# Helix and loop contacts on a DinB-like domain

The surface considered here was largely helical: two helical stretches of the target lay side by side, bordered by a loop, and offered aromatic and aliphatic side chains beside small residues and a few polar groups. The target was a DinB-like domain-containing protein from Bacillales, and the binder was a 67-residue minibinder. All structures and all effects on binding were predicted in silico; none was measured.

Target sequence: MKESAIFDLYDVYREYTIELMSSIPEEQSSVIPEGFSNSLHWNFGHILVSQEQSMFNLGLDQSGELPVATLEAFKRGTSPSDWSGTPLTLSEIQVQLQKQKVRIKSTFSGRLGDPAANVFDLGQQRQLKTLGDLFVGSLWHEGLHQGIVDSIIRSLKL

Starting binder sequence: SSFRPLADRSDEEKGRAYGFAFNHALLNGVSLEELLDEDGRIDDAAVEEVLRDNPDLFEAAIRIFAQ

Modelled complex:
């Protein structure tokens, strides 16, 4: 797949994430509905944090630009019950999602064919070896959380 | 067959199926509008068709999410 096509897909993924966010009242965003593992607020923050960690930490062995407190609040295995302070609001996450898209396109343009600093092993002889592999994996991850968000929205009748 | 309809799945399992269908459409050049109803919400019947057509890929997606 060409880099330009991958970045066009990125635009579509991120535009839908932001569209989903636009209809959600902040006051309902931290509710964990019955039958779910987490909240709307967490899922949007997790999309942000997971892509940052995948592309900068795993892909480049670098810190990204997100504060440590943000990374800790939304990393895998956390939830609103674990938060010791106020994390980014939905509005702040939306701003960071737009900024992240610009930063990722700028940083990784021309580089998606390069080896990742860390190979991600999917098991069964499948590996994400290049920056492009990690990036497409991160978009796939965003899409899966979009689906979970859609189901939560339906459950909350929003 | 062993296929489990969306109606028999938990809401969180439905969410994973929705995400799988979105990813499948985007990576195969299928319009996302084909997965949505007239209100712009995910259409369960359209998603179920994607799952029925791609059972091995769906199982792999569930494994990835569980980690």
């Amino acid at each position: 797949m060409k880099e330009s096509a991958i970045f066009d897909l990125y635009d579509v993924y991120r535009e839908y994430t932001i569209e989903l966010m636009s209809s959600i009242p902040e006051e309902q965003s931290s509710v964990i509905p019955e039958g779910f593992s987490n909240s709307l607020h967490w899922n949007f923050g997790h999309i942000l944090v997971s892509q940052e960690q995948s592309m900068f930490n795993l892909g480049l062995d670098q810190s990204g630009e997100l504060p440590v407190a943000t990374l800790e609040a939304f990393k895998r295995g956390t939830s609103p019950s674990d938060w010791s302070g106020t994390p980014l609001t939905l509005s702040e996450i939306q701003v960071q999602l737009q900024k992240q898209k610009v930063r990722i396109k700028s940083t990784f343009s021309g580089r998606l064919g390069d080896p990742a600093a860390n190979v991600f092993d999917l098991g069964q002889q499948r590996q994400l070896k290049t920056l492009g592999d990690l990036f497409v994996g991160s978009l796939w991850h965003e899409g899966l959380h979009q689906g979970i968000v859609d189901s939560i929205i339906r459950s909350l009748k929003l | 067959s062993s296929f489990r309809p969306l109606a028999d799945r938990s809401d969180e399992e439905k969410g994973r199926a929705y995400g799988f269908a979105f990813n499948h459409a985007l990576l195969n050049g299928v319009s996302l509008e084909e997965l949505l109803d007239e209100d712009g919400r995910i259409d369960d019947a359209a998603v179920e068709e994607v799952l029925r057509d791609n059972p091995d890929l769906f199982e792999a997606a569930i494994r990835i999410f569980a980690q």

In the starting model, helix 1 of the binder supplied most of the contacts. Near its beginning, D11 and E12 met F36 and S37 of the target's loop. Farther along, Y18 hydrogen-bonded to the target's R154, F20 and N23 packed against W140, and L26 sat against L9 and Y13. The loop residue I42 and helix 2 residue D44 met D150 and R154, while A61 and F65 of helix 3 lay against W140 and L144. This design was the first reference; each variant below was compared with the reference current at that point.

## The middle and beginning of helix 1

The first variant carried N to Y at position 23. In the reference, N23 hydrogen-bonded to the target's Y13 and, through its side chain, to the backbone of W140, while packing on W140 and G143. Predicted binding was greatly reduced, and the reference was kept. The model gave no reliable placement for Y23, so its contacts could not be read. The much larger aromatic side chain was probably too bulky for this site.

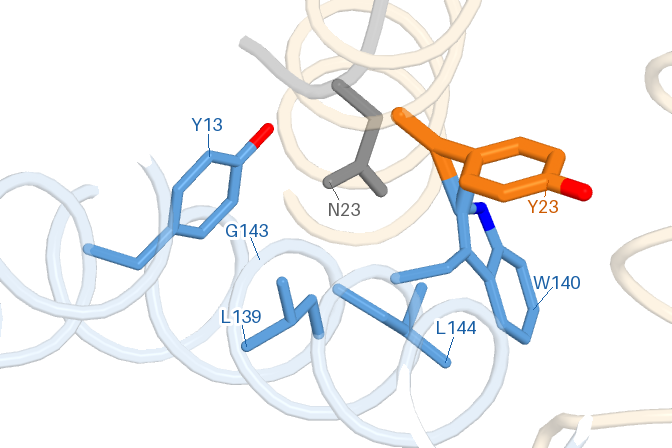
Close-up of N23Y, with the old side chain in gray, the new one in orange and target residues Y13, L139, W140, G143 and L144 in blue. Only one of the repeated predictions is pictured each time, with dashes for its possible hydrogen bonds; a bond that most other predictions lack is treated as absent in the text.

The next replacement was D to P at position 11, near the start of helix 1. D11 packed on the target's F36, and its backbone hydrogen-bonded to S151. Predicted affinity rose, and D11P was carried forward in the new reference. P11 kept both contacts, so these did not explain the gain; a nonpolar side chain may simply have suited F36 better than a charged one.

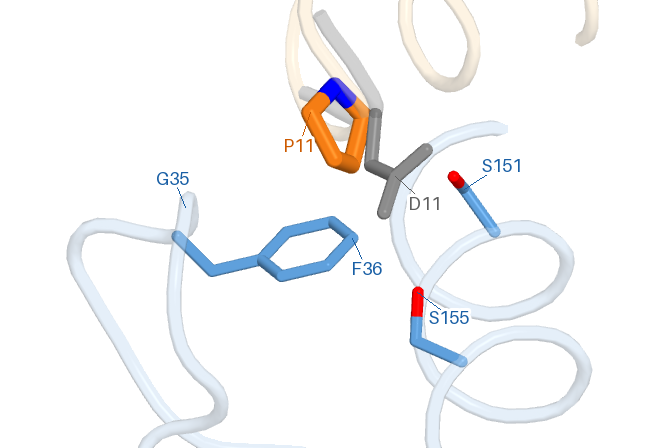
Close-up of D11P, showing the old and new side chains with target residues G35, F36, S151 and S155.

Position 11 was then changed from P to E, starting from the same packing on F36 and backbone hydrogen bond to S151. The variant was expected to be a weaker binder, and P11 stayed. E11 retained both contacts, but elsewhere the backbone hydrogen bonds from the binder's I42 to R154 and from Q67 to R76 disappeared. Returning a charged, polar side chain to the neighborhood of F36 may have contributed.

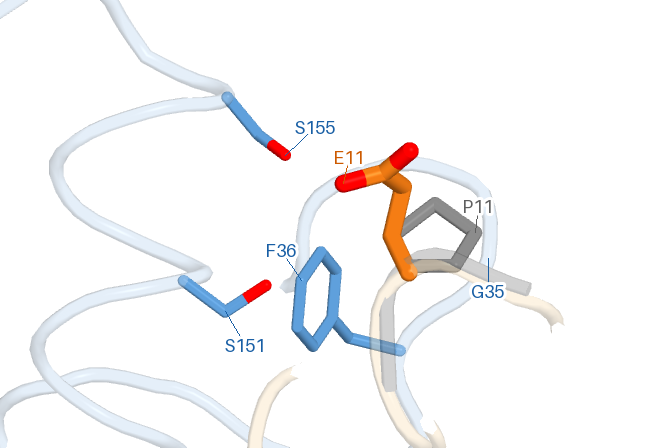
Close-up of P11E, showing the old and new side chains with target residues G35, F36, S151 and S155.

## The glycine contact and the loop after helix 1

In the following variant, G19 of helix 1 became S. This glycine lay close to the target's G143, L144 and G147, with only slight contact. Predicted binding was far weaker, and the reference did not change. S19 had no dependable position in the model. Even a small added side chain may have been too large where the two chains ran so close together.

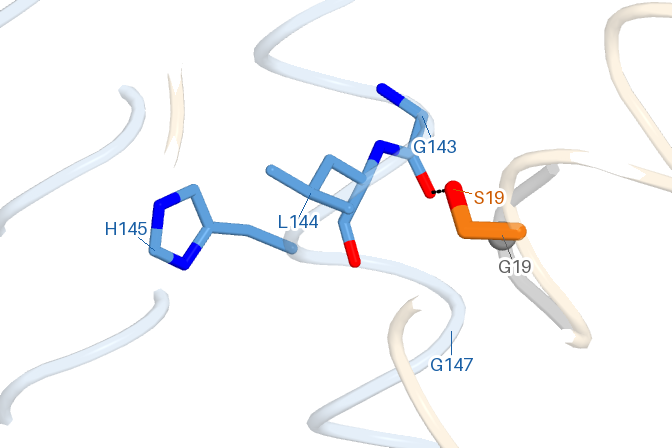
Close-up of G19S, showing the old and new side chains with target residues G143, L144, H145 and G147.

Attention moved to the binder's loop with I to V at position 42. I42 packed on the target's D150 and made a backbone hydrogen bond to R154. Predicted affinity was essentially unchanged, and I42 was retained. V42 made the same contacts, as might be expected of a slightly smaller aliphatic side chain.

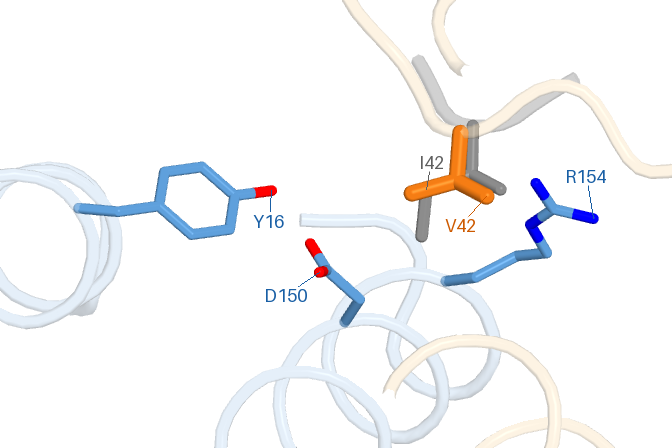
Close-up of I42V, showing the old and new side chains with target residues Y16, D150 and R154.

## From the helix 1 start to the aromatic pocket

Position 11 was revisited with P to N, again replacing a residue that packed on F36 and used its backbone to reach S151. Predicted affinity fell, and P11 remained in the reference. N11 preserved both contacts, which therefore did not account for the loss. Since asparagine is uncharged, charge alone could not explain the results at this position; polarity beside F36 was a more consistent, though tentative, explanation.

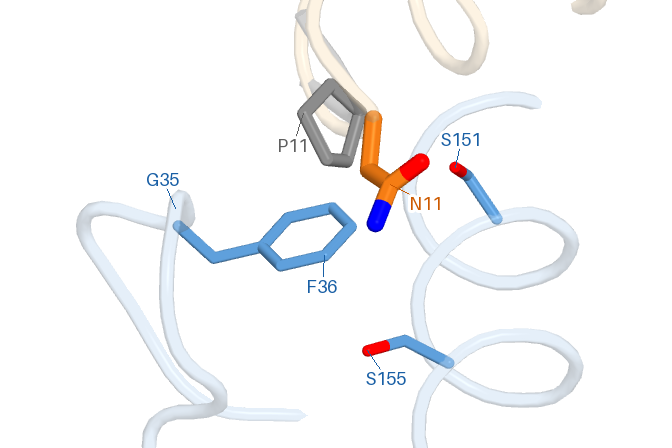
Close-up of P11N, showing the old and new side chains with target residues G35, F36, S151 and S155.

Toward the end of helix 1, L27 was replaced by F. L27 had packed on the target's W140 alone. Predicted binding was improved, and L27F joined D11P in the reference. F27 reached M1, L9, Y13 and V136 as well as W140, although the backbone hydrogen bond from Q67 to R76 was lost. The larger aromatic side chain probably gained by covering more of this nonpolar, aromatic patch.

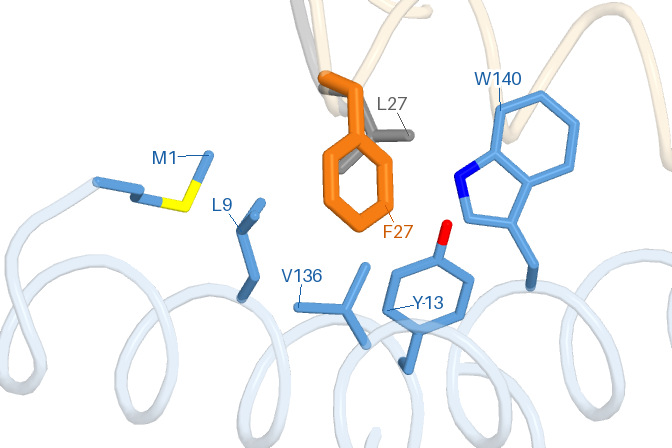
Close-up of L27F, showing the old and new side chains with target residues M1, L9, Y13, V136 and W140.

## Helix 3 against the target's strands

On helix 3, I64 became A. The isoleucine had packed on L122, in a strand of the target. The variant was predicted to bind about as well as the reference, which was left as it was. A64 made only marginal contact with L122, but the neighboring F65 now packed there, which may have made up for the smaller side chain.

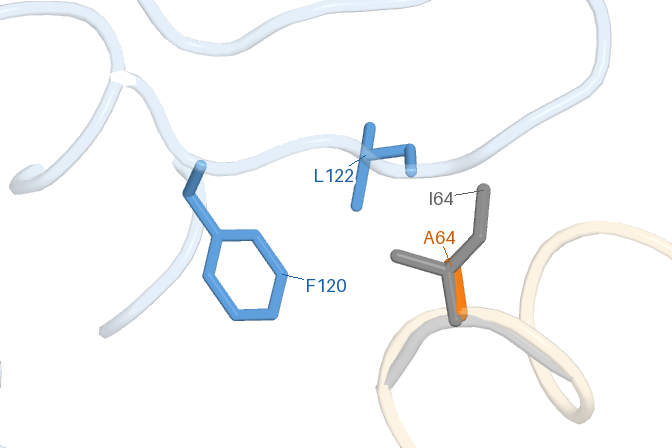
Close-up of I64A, showing the old and new side chains with target residues F120 and L122.

## The polar contacts of helix 1

The next replacement was E to D at position 12. E12 packed on the target's F36, and its side chain hydrogen-bonded to both the side chain and the backbone of S37. Predicted affinity fell sharply, and E12 was kept. D12 still packed on F36 but made neither hydrogen bond to S37. Both residues are acidic, so the shorter reach of aspartate was the likely cause.

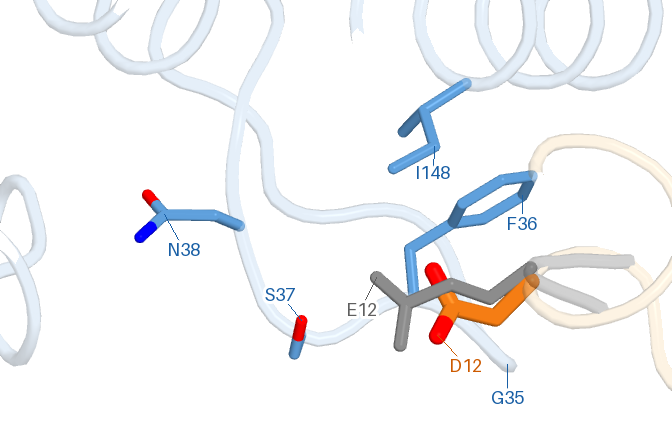
Close-up of E12D, showing the old and new side chains with target residues G35, F36, S37, N38 and I148.

N23 was changed again, this time to L. In the current reference it held its hydrogen bonds to Y13 and to the backbone of W140, and packed on Y13, W140 and G143. The variant was expected to be a much weaker binder, and N23 stayed. L23 could not be placed with confidence. Leucine cannot form side-chain hydrogen bonds and is also somewhat bulkier than asparagine; either difference could have mattered.

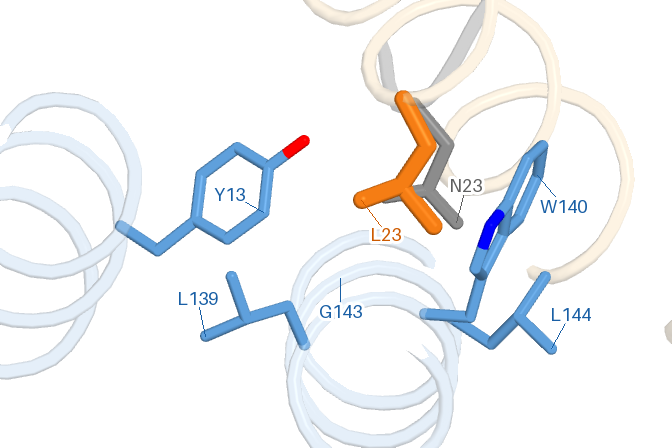
Close-up of N23L, showing the old and new side chains with target residues Y13, L139, W140, G143 and L144.

A replacement of R by H followed at position 16, where the arginine packed on the target's I148. Predicted binding was unchanged, and R16 was retained. H16 also packed on I148. Nearby, F22 gained packing on Q146, while the backbone-to-backbone hydrogen bond between G15 and I148 was lost. The retained packing was consistent with the small overall effect.

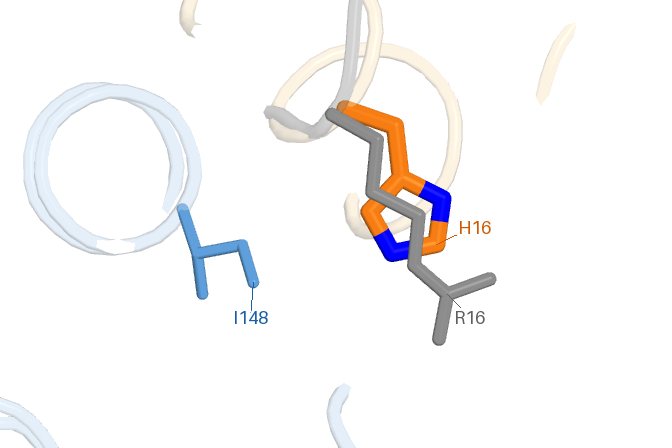
Close-up of R16H, showing the old and new side chains with target residue I148.

Position 22 was then changed from F to R. F22 had packed on the target's Y16. Predicted binding was stronger, and F22R entered the reference beside D11P and L27F. R22 packed on the same tyrosine, so the listed contacts did not explain the gain. A positively charged side chain can interact favorably with an aromatic ring, which offered one possible reason.

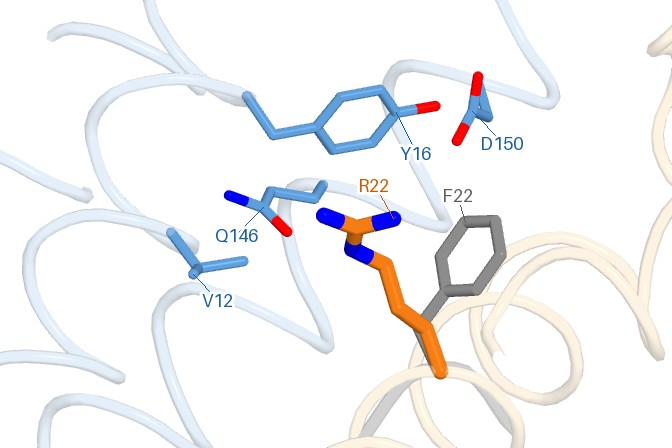
Close-up of F22R, showing the old and new side chains with target residues V12, Y16, Q146 and D150.

The replacement of G19 by S was repeated in this updated reference, where the glycine again lay lightly against G143, L144 and G147. Predicted affinity dropped steeply, and G19 was kept. This time S19 could be placed: it packed on L144 and hydrogen-bonded to that residue's backbone. However, the binder lost packing of R16 on I148 and of N23 on G143, along with the hydrogen bond from Y18 to R154. The added side chain may have disturbed the close fit around it.

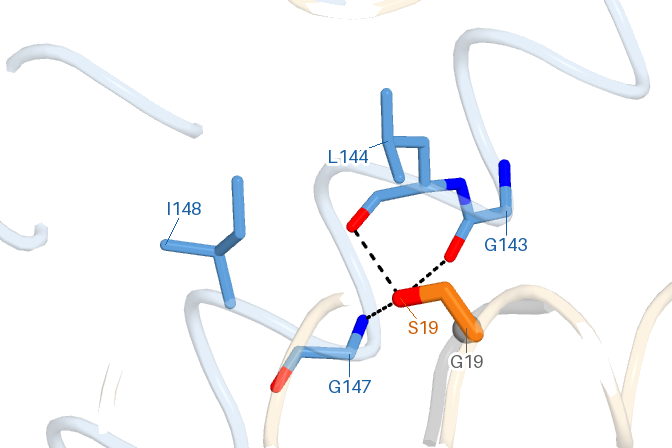
Close-up of G19S in the updated reference, showing the old and new side chains with target residues G143, L144, G147 and I148.

## Helix 3 and the asparagine site

At position 64, I was exchanged for V, again at a side chain packed on L122. Predicted affinity stayed level, and I64 remained. V64 packed on both F120 and L122, in keeping with its similar nonpolar character.

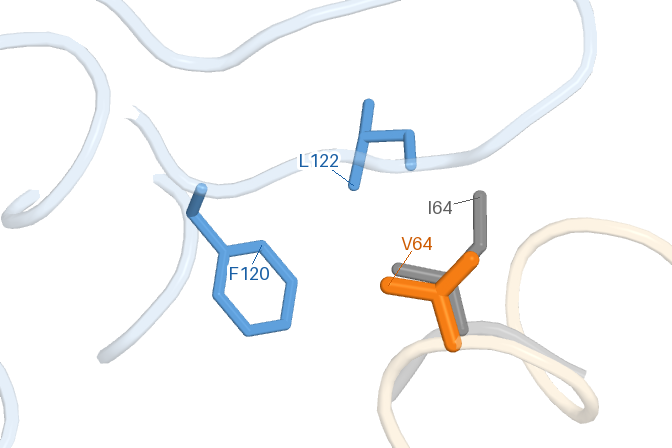
Close-up of I64V, showing the old and new side chains with target residues F120 and L122.

N23 was next replaced by S, with the asparagine's two hydrogen bonds and its packing on Y13, W140 and G143 at stake. The variant was predicted to bind about equally well, and N23 was kept. S23 preserved the hydrogen bond to Y13 and the packing on W140, but not the other contacts. A small polar side chain therefore appeared sufficient here.

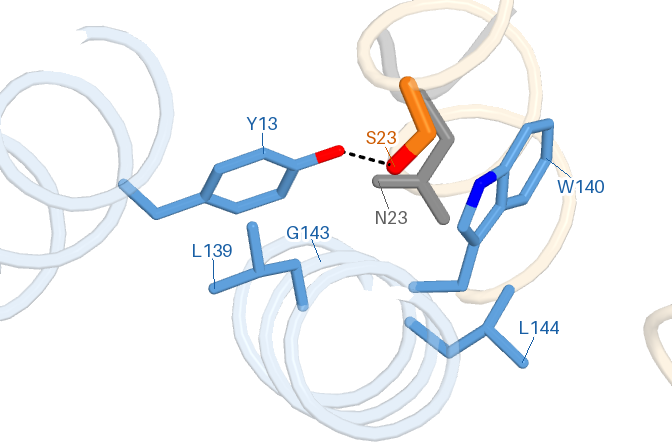
Close-up of N23S, showing the old and new side chains with target residues Y13, L139, W140, G143 and L144.

The last variant carried F to S at position 65 of helix 3, where the phenylalanine packed on G137 and W140. Predicted binding was reduced, and F65 stayed. S65 only grazed L144 and H145. E12 gained packing on I148 and I64 on H141, but Y18 lost its packing on S151, and I42 lost both its packing on D150 and its backbone hydrogen bond to R154. Losing a large aromatic side chain beside W140 was a plausible cause.

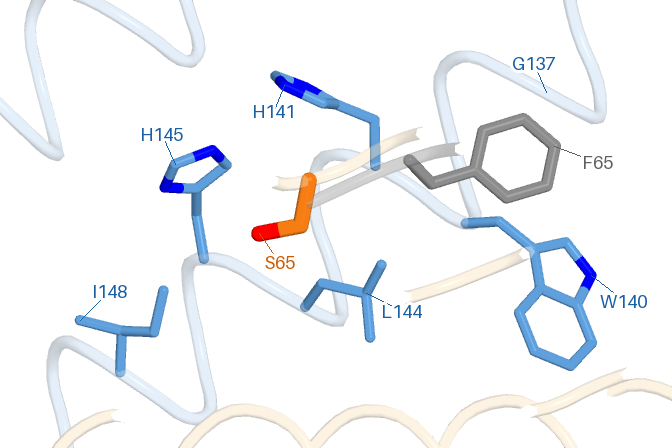
Close-up of F65S, showing the old and new side chains with target residues G137, W140, H141, L144, H145 and I148.

## The complete interface

The best design overall combined D11P, L27F and F22R, and its predicted affinity was far higher than that of the starting binder.

Final binder sequence: SSFRPLADRSPEEKGRAYGFARNHALFNGVSLEELLDEDGRIDDAAVEEVLRDNPDLFEAAIRIFAQ

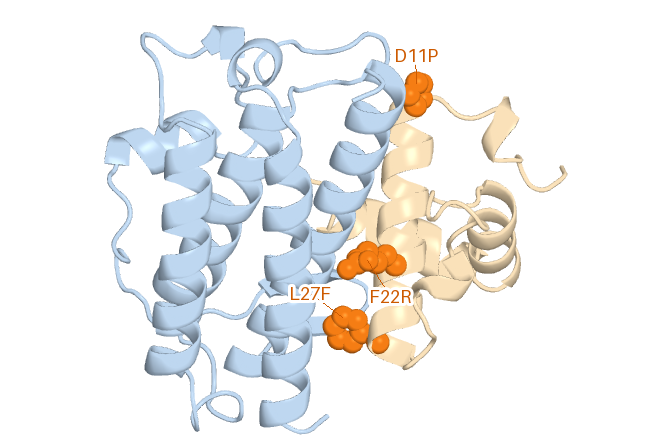
The whole final complex, with the target in pale blue, the binder in pale orange and the side chains that differ from the start as orange spheres.

## What this target wants from a binder

The predictions favored a helix 1 that matched its neighbors closely. At position 11, beside F36, nonpolar proline was preferred to aspartate, glutamate and asparagine, though the contacts did not show why. Position 12 called for glutamate, long enough to hydrogen-bond with S37; aspartate was to be avoided. Position 19 favored glycine, since serine was strongly unfavorable in both references tested.

Position 23 suited a small polar side chain, either asparagine or serine, that could hydrogen-bond to Y13; tyrosine and leucine were poor choices. Position 27 favored phenylalanine over leucine, against the patch formed by M1, L9, Y13, V136 and W140. Arginine was preferred to phenylalanine at position 22, next to Y16, for reasons that remained uncertain.

Other positions were more tolerant. Arginine and histidine performed alike at 16, as did isoleucine and valine at 42, and position 64 accepted isoleucine, valine or alanine. Position 65, by contrast, favored aromatic phenylalanine over serine. Y18 and D44 both met R154 in the final model, but neither was varied, so their importance was left untested.